# Fitting a nanobody to a DUF3081 family protein

This site asks a binder to handle several kinds of chemistry at once. The target, a DUF3081 family protein from Oceanospirillaceae, presents an acidic loop beside exposed aromatic rings, and a helical surface where greasy and charged side chains mix. All structures and binding effects here are computed; none is measured.

Target sequence: MNAKVYSLLKLFEIITRHGQPTSEGKALQGITVSSDADGYQLEFRSNGVRISIGFHNTYLETGESKQALSQFFKKADRLLKSYEQQRVVG

Starting nanobody (VHH): QVQLVEYGGGSVQAGGYLRLSCVASGSIISIYAMGWYRQAPGKERELVASISRRGRTYYADSVKGRFTISRDNAKNTVYLQMNSLKPEDTAVYYCAAFSLERPPSFYWGQGTQVTVSS

Numbering runs sequentially along each chain, without an antibody scheme. Every edit is to the binder and is made on the best design so far.

## Step 1: I51Y, T57F and Y58N

In the binder's CDR2, I51 hydrogen-bonds through its backbone to target Y40, T57 grazes that residue, and Y58 brushes target Y40 and H56. In the I51Y/T57F/Y58N variant, predicted recognition is poorer than in the starting design. No reliable binding geometry emerges, and the blame cannot be divided among the edits.

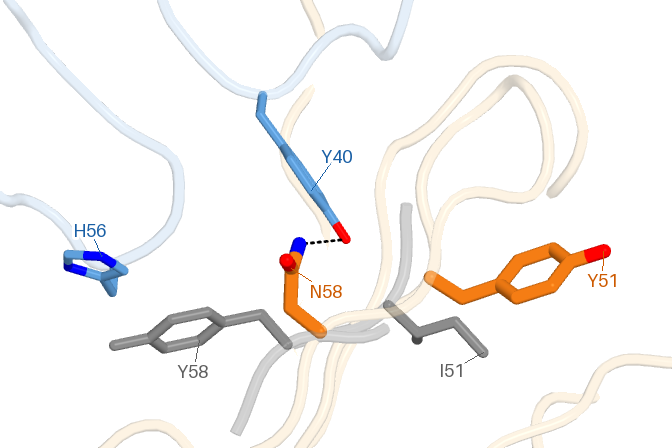
Y58N and I51Y near target Y40 and H56, with old side chains gray, new ones orange and target residues blue. Only one of the repeated predictions is pictured each time, with dashes for its possible hydrogen bonds; the discussion ignores those that don't recur across predictions.

## Step 2: G35S

Binder G35, in CDR1, makes only glancing contact with target F55. Provided G35S is present, the binder's hold is predicted to loosen sharply. The complex becomes uncertain, perhaps because glycine leaves room for the target's ring that even serine intrudes on.

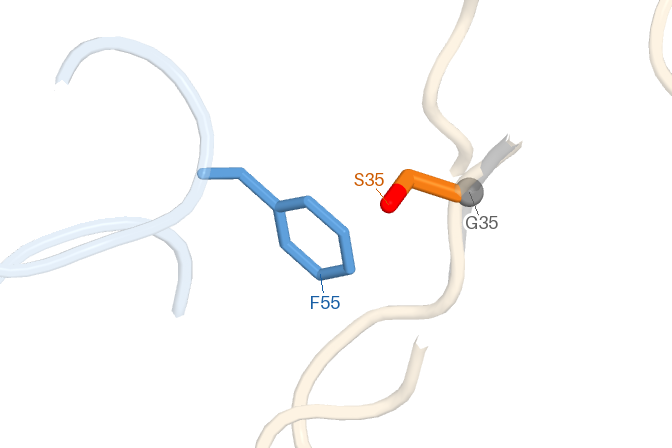
G35S, overlaid on the earlier pose, with target F55.

## Step 3: S50V

Binder S50, in CDR2, lies against target Y40 and hydrogen-bonds to it. The S50V form is predicted to grip far less tightly. Its placement is unresolved, but valine has no hydroxyl and adds a branch, so lost bonding and crowding are both plausible causes.

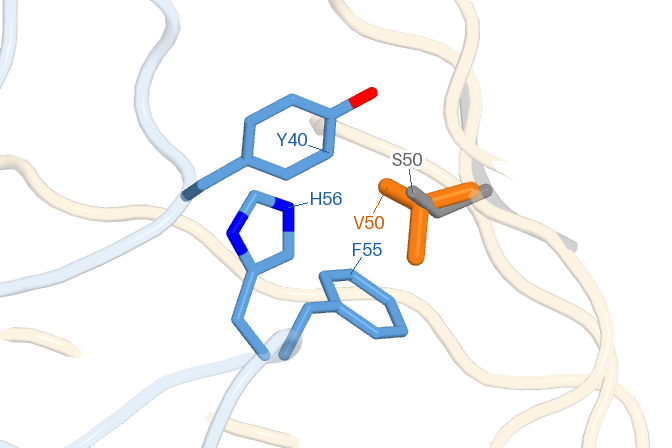
S50V, overlaid on the earlier pose, with target Y40, F55 and H56.

## Step 4: F98Y

Binder F98, in CDR3, nestles among target Y40, L42, G54 and F55. In the F98Y variant, computed recognition is far poorer. No dependable pose results. This largely nonpolar pocket may offer the added hydroxyl neither space nor a partner.

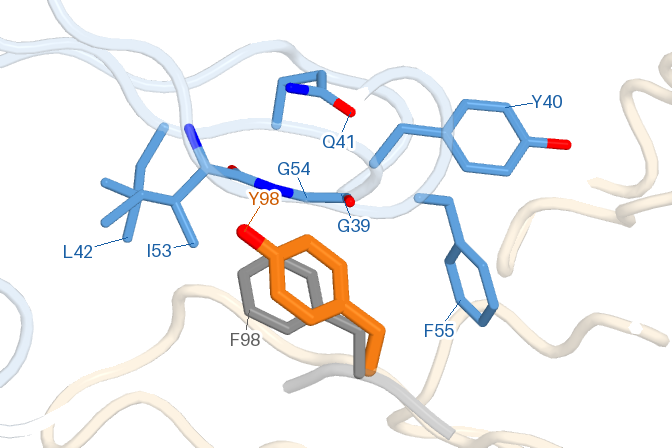
F98Y, overlaid on the earlier pose, with target Y40, L42, F55 and their neighbors.

## Step 5: A33P, S52T and F98I

Binder A33, in CDR1, touches target Y40 and F55. S52, in CDR2, hydrogen-bonds to target D38 and, through backbone, Y40, while F98 fills its pocket. With A33P, S52T and F98I present, the hold is expected to loosen greatly. The docking is uncertain, and since three contact residues change together, none can be singled out.

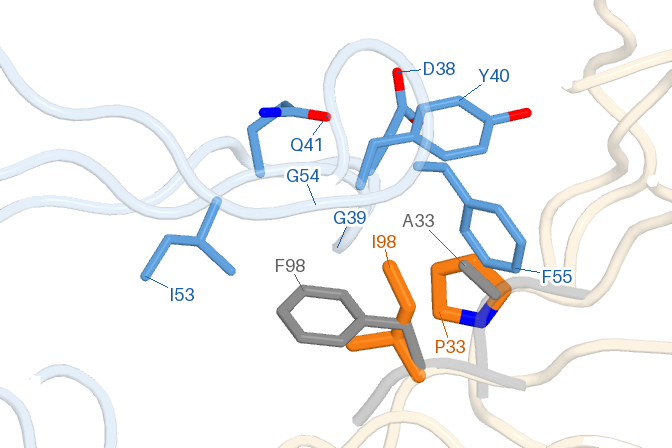
F98I and A33P, overlaid on the earlier pose, with target residues including Y40 and F55.

## Step 6: F106W

Binder F106, in CDR3, rests on target G54 and T58. The F106W form grips less tightly in the prediction. Tryptophan meets target M1, G54 and F55, but elsewhere binder R53 loses its hydrogen bond to target A37, R54 its salt bridge to target D38, and F98 its contact with target Y40. The larger ring may shift the whole binder.

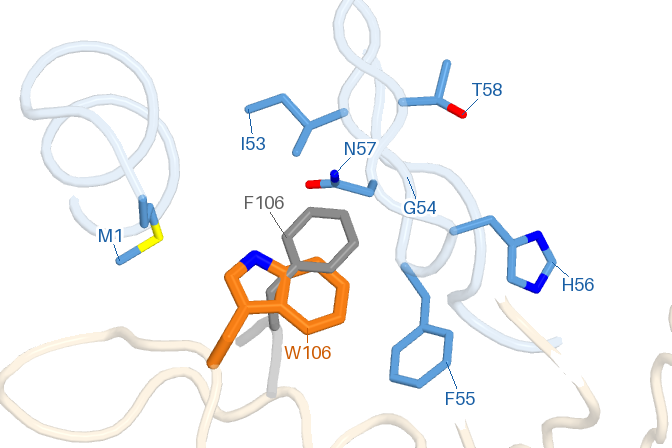
F106W with target M1 and the stretch from I53 to T58.

## Step 7: G35K

Binder G35 still sits at the edge of target F55. In the G35K variant, modelled recognition is far poorer, and no trustworthy complex forms. Lysine brings length and charge, but the similar result with small, neutral serine suggests that space is the shared problem.

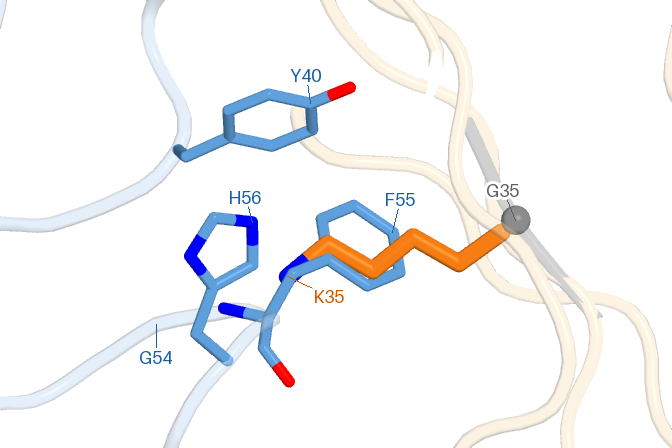
G35K, overlaid on the earlier pose, with target Y40, G54, F55 and H56.

## Step 8: F106H

This edit swaps the binder's phenyl ring beside target G54 and T58 for an imidazole. Provided F106H is present, the hold is predicted to tighten, and the edit is carried forward.

Histidine keeps the contact with target T58 and hydrogen-bonds to the backbone of target G54. Binder R53 and R54 gain packing against the acidic loop, although A33 loses target F55 and I51 loses its backbone bond. A compact polar ring probably suits this exposed backbone better than phenylalanine or bulky tryptophan.

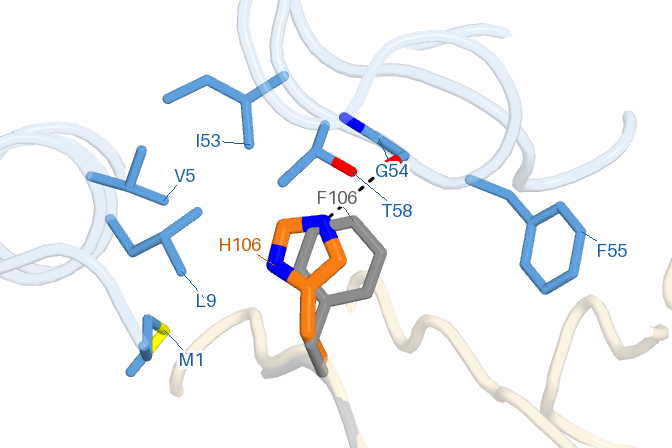
F106H with target residues including G54, F55 and T58.

## Step 9: R56D

Binder R56, in CDR2, forms a salt bridge with target D38 and a backbone hydrogen bond with target Y40. The R56D form is predicted to grip far less tightly than the best design so far. Its pose is unreliable, but the likely reason is simple: an attractive charge pair becomes two carboxylates that repel.

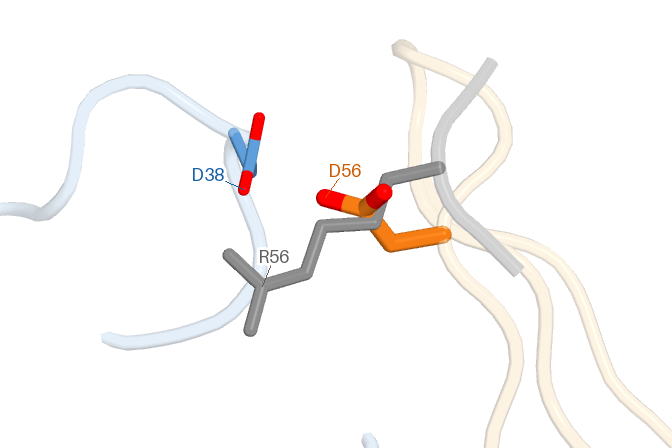
R56D with target D38.

## Step 10: T57A

Binder T57 only skims target Y40. In the T57A variant, predicted recognition is far poorer, with no settled placement. So light a contact does not explain this. Threonine favors extended backbone and may help hold CDR2 in shape.

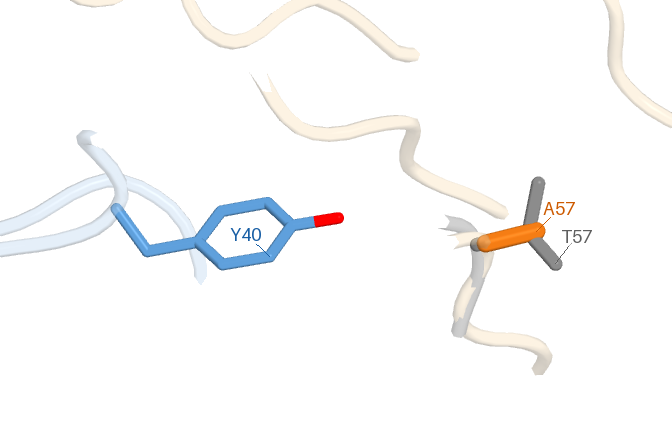
T57A with target Y40.

## Step 11: M34W, S50Y and R54T

Binder M34, in CDR1, grazes target F55, S50 now hydrogen-bonds to target Y40 and H56, and R54, in CDR2, leans on target A37 and D38. With M34W, S50Y and R54T present, the hold is expected to loosen severely. The model cannot place the binder with confidence. Crowding at position 50 would fit the valine result, but either other edit could be responsible.

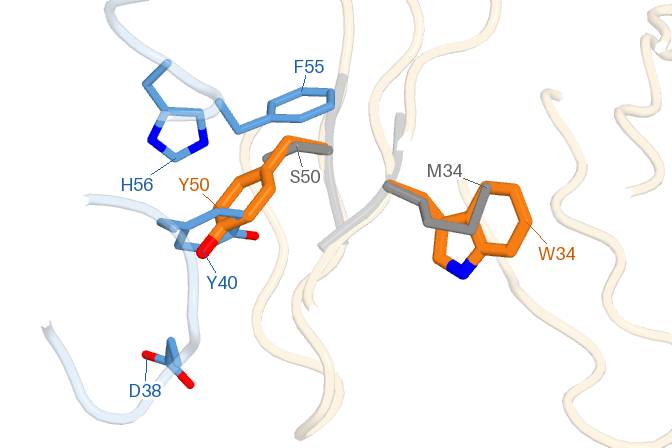
S50Y and M34W, overlaid on the earlier pose, with target D38, Y40, F55 and H56.

## Step 12: I28T, L100V and R102L

Binder I28, in CDR1, has no lasting target contact. In CDR3, L100 touches target S35, G39 and L42, while R102 lies against target R17, one positive charge beside another. The I28T/L100V/R102L form is predicted to grip more tightly, and all three edits are kept.

Binder T28 remains out of contact, V100 keeps target S35 and G39 but lets go of L42, and L102 spreads across target F12, E13, T16 and R17. Replacing repulsion with nonpolar packing is an appealing explanation, though no variant isolates R102L.

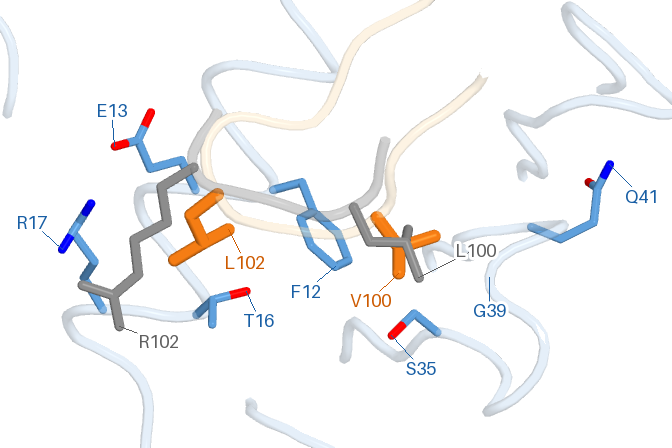
L100V and R102L with target residues including F12, E13, T16, R17, S35 and G39.

## Step 13: I51T, R54Y and V100I

Binder I51 now just brushes target Y40, R54 lies against target A37 and D38, and V100 covers target S35 and G39. In the I51T/R54Y/V100I variant, computed recognition is far poorer.

Binder T51 and I100 retain their predecessors' contacts, but Y54 scarcely reaches the acidic loop, and S52 and R53 lose hydrogen bonds to it. A loosened CDR2 seems the likely cause, although it cannot be pinned on one edit.

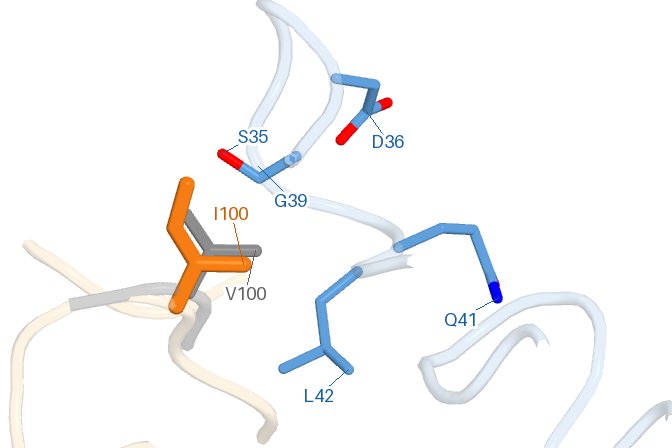
V100I with target S35, D36, G39, Q41 and L42.

## Step 14: I31L

Binder I31, in CDR1, makes no persistent contact with the target. Provided I31L is present, the hold is predicted to loosen. Leucine makes no such contact either, so the interface offers no explanation.

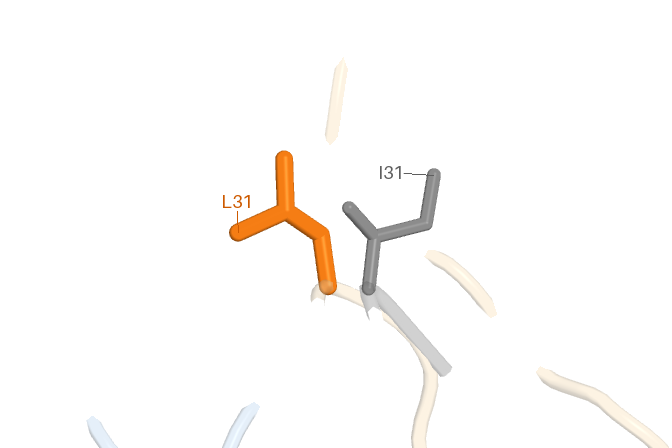
I31L, with no target residue near enough to draw.

## Step 15: A33L, G35W and H106L

Binder A33 touches target Y40 and F55, G35 borders target F55, and H106 bonds to the backbone of target G54 while resting on T58. The A33L/G35W/H106L form is predicted to grip far less tightly. No credible pose emerges. Tryptophan occupies a position where smaller replacements already fare badly, and leucine cannot make histidine's side-chain hydrogen bond, but the effects are inseparable.

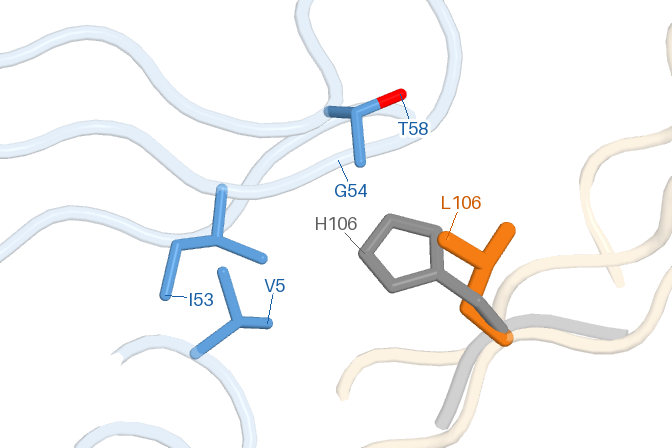
H106L, overlaid on the earlier pose, with target V5, I53, G54 and T58.

## Step 16: E101G

Binder E101 sits in CDR3 without steadily touching the target. In the E101G variant, predicted recognition is far poorer. Glycine stays out of contact too, but binder L102 loses target F12, and H106 loses its hydrogen bond and its contact with target T58. Extra backbone freedom here may unsettle the loop.

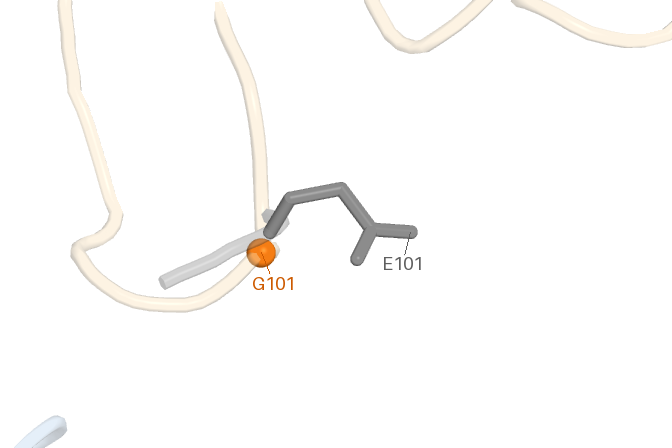
E101G, with no target residue within drawing range.

## Step 17: S105G

Binder S105, in CDR3, lightly touches target L9. Provided S105G is present, the hold is predicted to tighten, and the edit is kept. Glycine still only grazes target L9, while binder P104 loses target L42 and H106 loses target T58. These contacts do not explain the gain; glycine may allow a less strained turn.

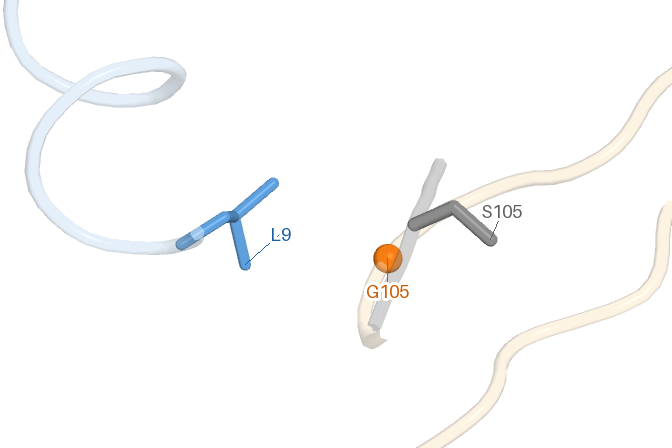
S105G with target L9.

## The resulting design

The best design overall carries I28T, L100V, R102L, S105G and F106H. It is predicted to bind far better than the start, with a confidently modelled interface.

Final sequence: QVQLVEYGGGSVQAGGYLRLSCVASGSTISIYAMGWYRQAPGKERELVASISRRGRTYYADSVKGRFTISRDNAKNTVYLQMNSLKPEDTAVYYCAAFSVELPPGHYWGQGTQVTVSS

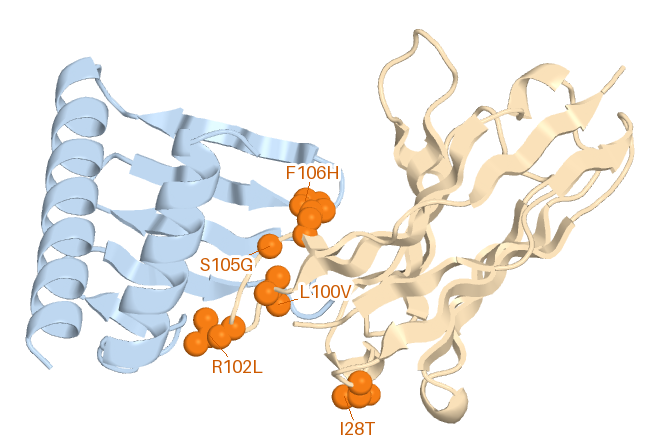
The final complex, with the target pale blue, the binder pale orange and side chains changed from the start as orange spheres.

## What this target wants

Around target Y40 and F55, the predictions favor phenylalanine at binder position 98 and small residues at 33, 35 and 50: alanine, glycine and a hydrogen-bonding serine. Binder framework residue Y37 adds a hydrogen bond to the backbone of target F55, which in the final model also bonds to binder H106. A compact polar ring is preferred at 106.

At the acidic loop, the models favor binder R54 and R56 for salt bridges to target D38, supported by hydrogen bonds from binder S52 and R53. Nonpolar binder residues cover the rest: L102 and P104 on the helical surface around target F12, and V100 on target S35 and G39.

The predictions argue against a side chain at binder position 35, valine at 50, negative charge at 56, a hydroxyl on the ring at 98, tryptophan at 106 and, more tentatively, positive charge facing target R17. They also favor keeping binder I31, T57 and E101 despite their scant contacts. Glycine is best judged position by position, since it is predicted to help at 105 and to cost heavily at 101.